Client: The target is the WYL domain-containing protein from Atlantibacter hermannii.

Target sequence: MNESGTSPCLIWHAPLKSHVALPEFFSRLVQAISQKRQITVLVEGQRHEALEPYRLIHYVEEWYLVVCQSGKIRVFALTSIGAVTLDEVRFKRHEDISYLTAGEGFIAALPHFPLISDVINTFRY

Starting minibinder: SLYQFYIDFMRLLEEFEDTEDEEEARELYREMRRLIRENLPPSSEDYAINMEIVDDNMEEFEENQ

Folding the sequences together gives this model.
Amino acid sequence: MNESGTSPCLIWHAPLKSHVALPEFFSRLVQAISQKRQITVLVEGQRHEALEPYRLIHYVEEWYLVVCQSGKIRVFALTSIGAVTLDEVRFKRHEDISYLTAGEGFIAALPHFPLISDVINTFRY
Amino acid sequence: SLYQFYIDFMRLLEEFEDTEDEEEARELYREMRRLIRENLPPSSEDYAINMEIVDDNMEEFEENQ
Repeated sequence: MNESGTSPCLIWHAPLKSHVALPEFFSRLVQAISQKRQITVLVEGQRHEALEPYRLIHYVEEWYLVVCQSGKIRVFALTSIGAVTLDEVRFKRHEDISYLTAGEGFIAALPHFPLISDVINTFRY
Repeated sequence: SLYQFYIDFMRLLEEFEDTEDEEEARELYREMRRLIRENLPPSSEDYAINMEIVDDNMEEFEENQ
């Protein structure tokens, strides 16, 4: 799969059930990833601003939003997000981050980081 | 449903992003717009958002030709 620069990278296991409901802001996230636009998300009443969304991953019955913020990879479980605001500010994807966040090791670690995590050293190897 | 729409839509979008062939890109563009028209209510936010995604991607493709 080509990861260079312009793609909303969706890693999708075949759905086990056709009844999976997506949050109402799901299309807004797809837009932000595709257009490389920053977002603000609300989690537990706290705003997380200037997020650079890279991909949406469906793994083990849960959706995860993968972003970069200030050079760090952060992961949010979609079920923890209360709101998404699309910003006019655009960003450039870093190839290293794009590659790392599509890796099997990173994806397998997602259930251990369901809300917010710095996945800094898990994938150095 | 929106879920089923996105299963089909994201597959087409990935193919669009992977192609460098103009004829294939234009065919995928037409297919994606048709999928939106056929599956999403025209007055919905989902319709507007996904049309913008597709149109922006085609514009970027044309600028890079």

Consultant: Every structure and binding effect discussed here comes from prediction rather than measurement.

Client: What does L13E+E60K do? Binder L13, in helix 1, packs against target P8, while E60, in helix 3, has no lasting contact.

Consultant: Predicted binding is reduced, and the variant has no reliable placement. A charge replacing a nonpolar contact may be responsible, though E60K could contribute.

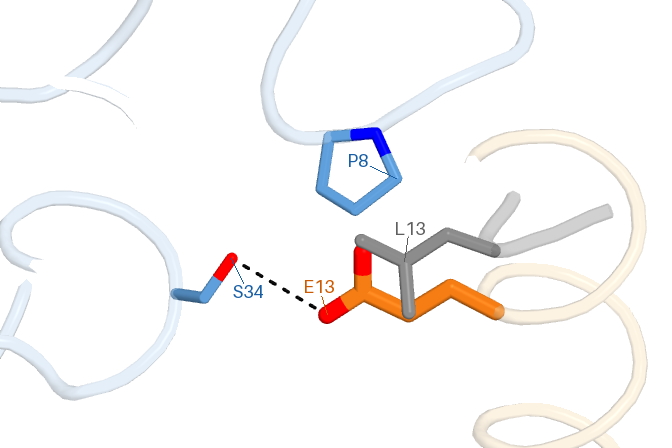
L13E near target P8 and S34, with the old side chain gray, the new one orange and target residues blue. Here and below, any dashes link polar atoms that lie close in one sampled model; the text follows the consensus of the predictions, so the two can differ.

Client: And L13E+I53Y? Binder I53, in helix 3, rests against target V30 and Q31.

Consultant: It is a far poorer predicted binder, with an uncertain position. Both variants share L13E, so the steeper drop may reflect a tyrosine too bulky for position 53.

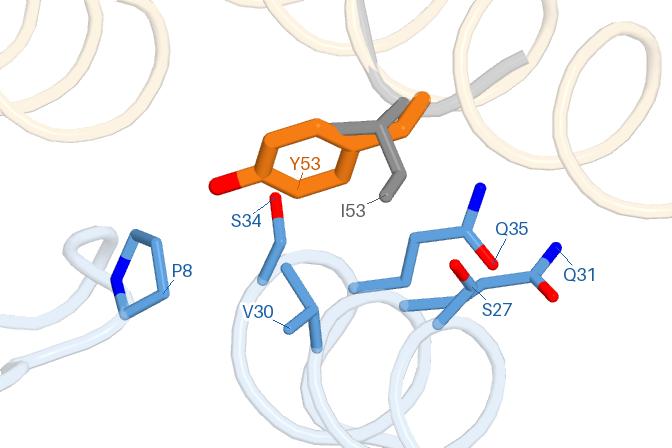
I53Y, overlaid on the starting pose, with target V30, Q31 and S34.

Client: What about Y6E+I7K in helix 1? Y6 touches target F26, S27 and V30 and hydrogen-bonds to S27; I7 touches target W12 and P15.

Consultant: By the model, it is much less likely to bind. No convincing pose emerges, probably because two charges now face a largely hydrophobic surface.

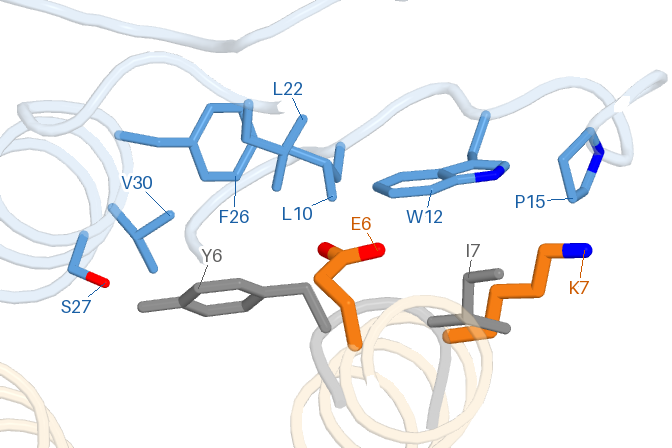
Y6E+I7K, overlaid on the starting pose, with target W12, P15, F26 and V30.

Client: How does L13V+E52Q fare? L13 meets target P8, and E52, in helix 3, hydrogen-bonds to target Q31.

Consultant: Predicted binding is sharply reduced, and the placement is unclear. Valine is shorter and less suited to helices, but the contacts don't explain so large a loss.

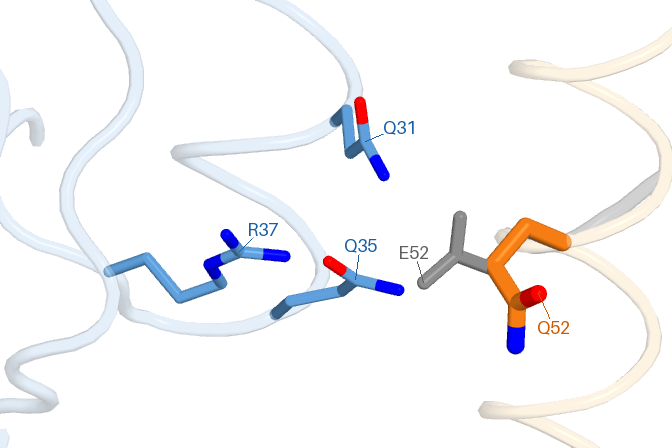
E52Q, overlaid on the starting pose, with target Q31, Q35 and R37.

Client: And L13Y+E14Y? Unlike L13, its neighbor E14 has no consistent contact with the target.

Consultant: This is a far better predicted binder, and it becomes the template, the design that later swaps build on. Y13 hydrogen-bonds to target S34, while binder N57 loses its bond there. Y14 packs against target P8 and bonds to the backbone of C9 and L10. Tyrosine's long reach and hydroxyl probably help, though the credit cannot be divided between the swaps.

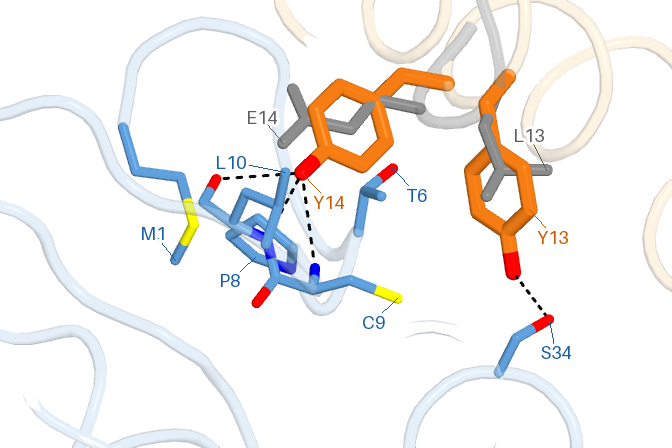
L13Y+E14Y with target P8, C9, L10 and S34.

Client: What happens with L2I+I49E? L2, in helix 1, touches target L22; I49, in helix 3, lies against target S27, R28 and Q31.

Consultant: The pair is predicted to destabilize the complex severely, leaving no dependable pose. Even with R28 nearby, glutamate may be a poor substitute for isoleucine's nonpolar packing.

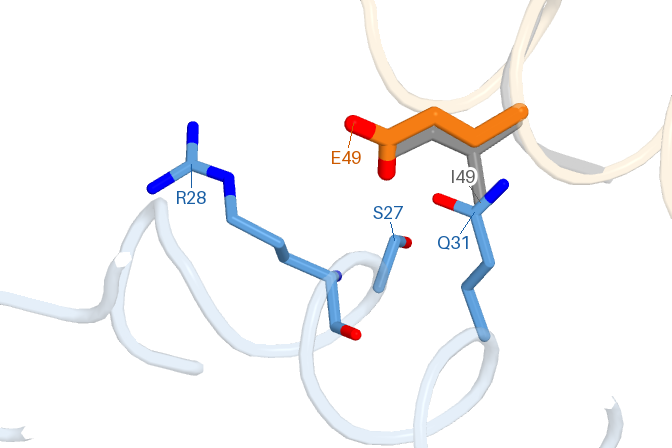
I49E, overlaid on the template's pose, with target S27, R28 and Q31.

Client: How about Y3N+D46N? Y3, in helix 1, contacts target W12, L22 and W63, and D46, in helix 3, hydrogen-bonds to target S27.

Consultant: The model makes this variant less likely to bind. N3 hydrogen-bonds to W63, but the binder shifts, N46 only grazes S27, and binder Y6 leaves S27 too. Losing those bonds to the serine may be the cost.

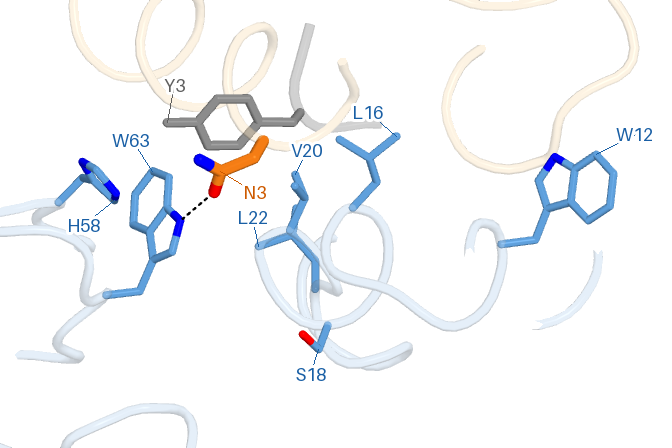
Y3N with target W12, L22, H58 and W63.

Client: And Y13L+E45R? Y13 bonds to target S34. E45, in helix 3, forms a salt bridge with target R28 but also sits near the like-charged target E24.

Consultant: Predicted binding is greatly reduced. The pose moves, L13 only brushes target V30, and R45 finds no stable partner. Removing both the hydrogen bond and the salt bridge is a plausible cause.

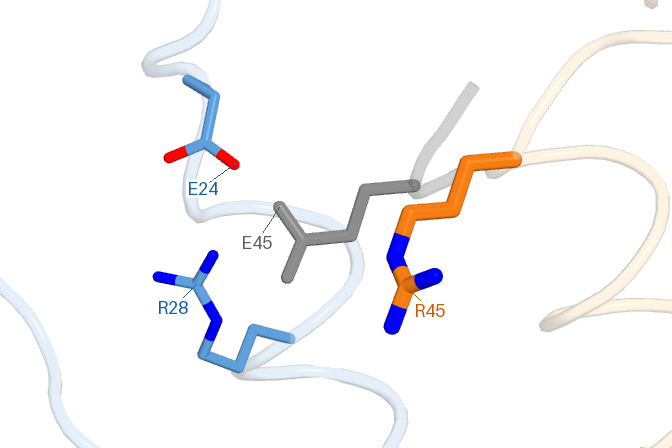
E45R with target E24 and R28.

Client: What of Y6E+Y14A? Y6 now touches target L10 and W12 as well as F26, S27 and V30, and Y14 holds target P8 and the adjoining backbone.

Consultant: It is a much poorer predicted binder, with no trustworthy pose. Two rings disappear together, which presumably strips away much of helix 1's packing.

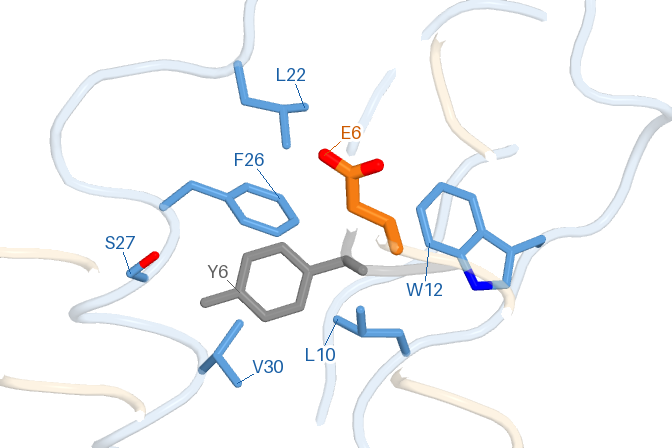
Y6E, overlaid on the template's pose, with target L10, W12, F26 and V30.

Client: And Y14R+E17A? Y14 has those same contacts, while E17, further along helix 1, just skims target T6.

Consultant: By the model, binding is far less likely. Neither new residue keeps a regular contact. Since E17 touched so little, the loss of Y14's packing and backbone bonds is the likelier cause.

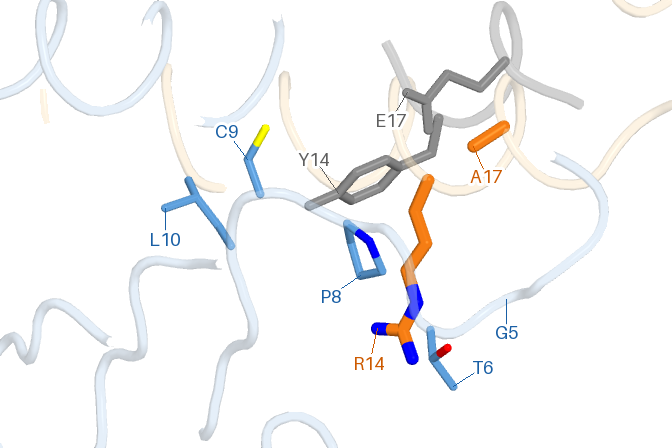
Y14R+E17A with target T6, P8, C9 and L10.

Client: What does Y6L+I49E give? Y6 covers the patch around target F26, and I49 the stretch from target S27 to Q31.

Consultant: The swaps are predicted to destabilize the complex strongly, and the binder's position is unresolved. Leucine may cover less than a ring does, but I49E also featured in an earlier large loss, so Y6L cannot be judged alone.

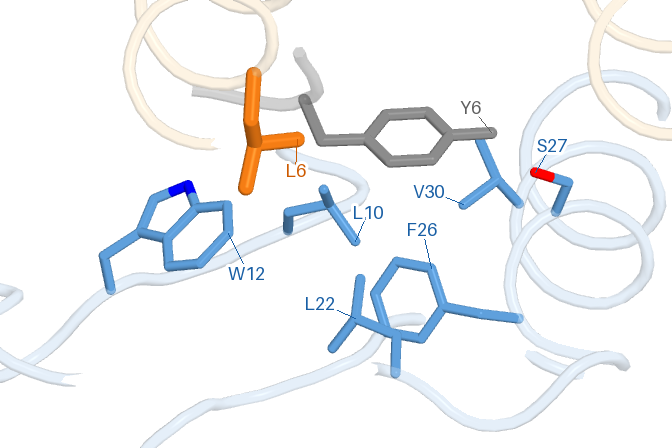
Y6L, overlaid on the template's pose, with target W12, F26, S27 and V30.

Client: How about Y3I+N57P? Y3 sits against target W12, L22 and W63; N57, in helix 3, hardly reaches target S34.

Consultant: This is a far poorer predicted binder, lacking a credible pose. Proline has no backbone NH to donate and may disrupt helix 3, though Y3I could matter too.

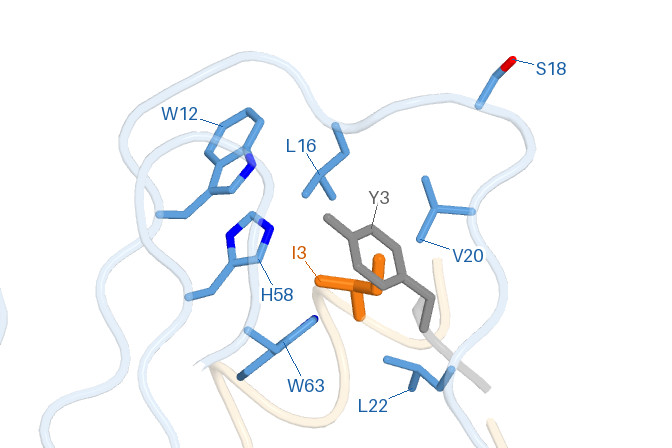
Y3I with target W12, L22 and W63.

Client: And Y6F+I53V? Y6 packs around target F26 and bonds to S27, while I53 touches target V30 and Q31.

Consultant: Predicted binding is improved, and this becomes the template. The binder settles differently: F6 lies against target L22 and F26, V53 adds target S34, and binder residues 3 and 7 trade target W12 for H58. Both swaps keep a nonpolar surface while trimming it, which may allow a closer fit.

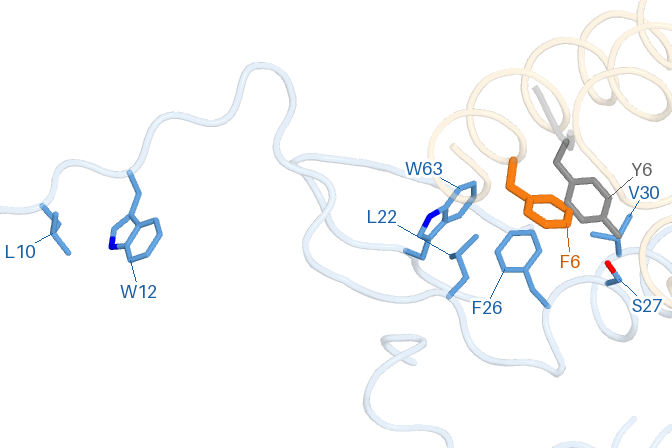
Y6F with target L22, F26, V30 and W63.

Client: What about Y13H+I49V? In this template Y13 packs against target S34, and I49 against target S27 and Q31.

Consultant: The variant is much less likely to bind, by the model, and its placement is doubtful. Both side chains get smaller and may no longer reach their partners.

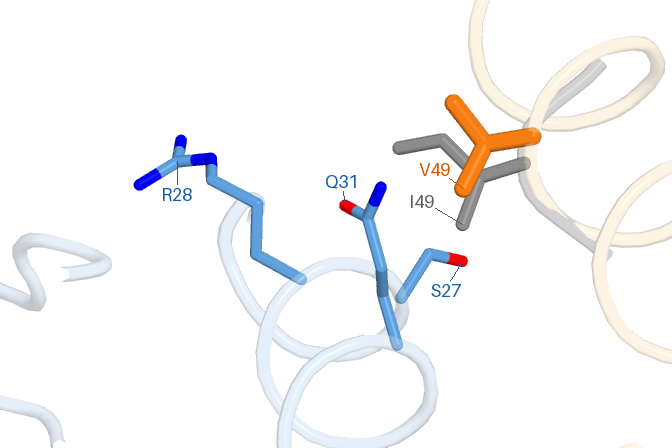
I49V, overlaid on the template's pose, with target S27, R28 and Q31.

Client: And Y3N+E63A? Y3 now contacts target V20, L22, H58 and W63, with a hydrogen bond to H58. Binder E63, in helix 3, has no persistent contact.

Consultant: The pair is predicted to stabilize the complex and becomes the template. N3 hydrogen-bonds to target W63, and binder F6 gains packing on that tryptophan, perhaps because the smaller residue makes room. A63 stays uninvolved. Y3N earlier accompanied a loss, so that may have come from D46N or the different template.

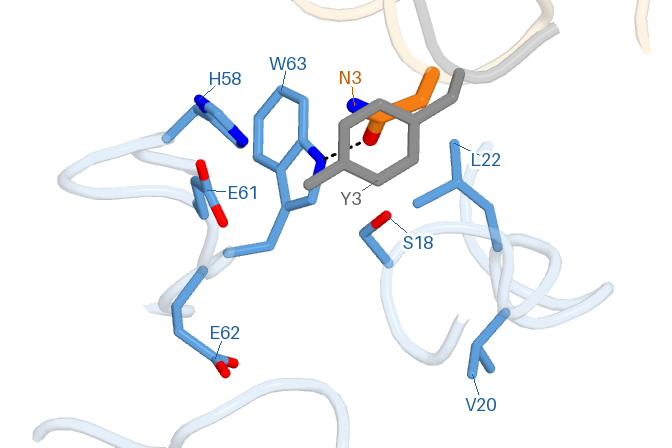
Y3N with target V20, L22, H58 and W63.

Client: How does E17D+V53A fare? E17 now forms a salt bridge with target R93, and V53 touches target V30, Q31 and S34.

Consultant: Predicted binding is heavily reduced, with no settled pose. Aspartate may fall short of R93, and alanine may leave a gap beside V30.

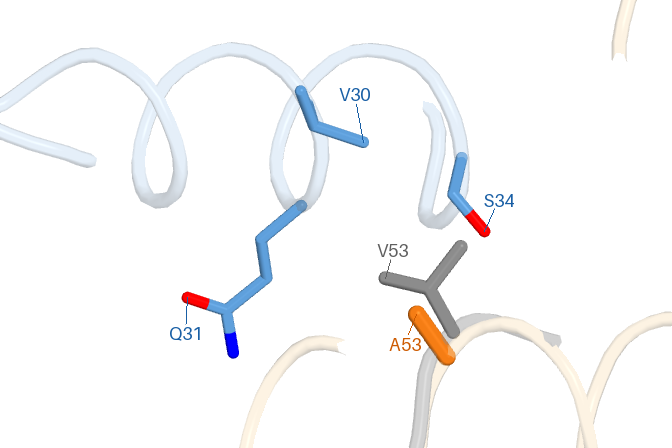
V53A, overlaid on the template's pose, with target V30, Q31 and S34.

Client: Which design comes out best?

Consultant: The one carrying Y3N+Y6F+L13Y+E14Y+I53V+E63A. It is a far better predicted binder than the start, with a confidently modelled interface.

Its sequence: SLNQFFIDFMRLYYEFEDTEDEEEARELYREMRRLIRENLPPSSEDYAINMEVVDDNMEEFEANQ

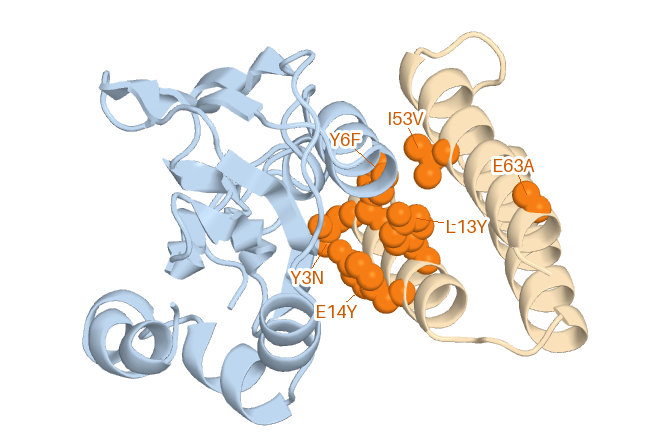
The whole final complex, with the target pale blue, the binder pale orange and side chains that differ from the start as orange spheres.

Client: So what does this target want from a binder?

Consultant: The predictions favor a nonpolar face on helix 1. Binder L2, F6, I7 and M10 together cover target L22, F26, V30, H58 and W63, with a ring preferred at 6 and a small polar N3 bonding to W63. Tyrosines suit 13 and 14: Y13 rests on target S34, while Y14 ends up against target R55 and bonded to the L56 backbone. Binder E17 pairs with target R93.

On helix 3, they favor mid-sized branched side chains, I49 and V53, along the target helix from S27 to S34. Hydrogen bonds flank these, from binder D46 and N50 to target S27 and from binder N57 to target S34.

The predictions disfavor charges at 6, 7, 13 and 49, losing either tyrosine, shrinking 49, very large or very small residues at 53, and proline within helix 3. Every swap came paired with another, so each preference at a single position remains an inference.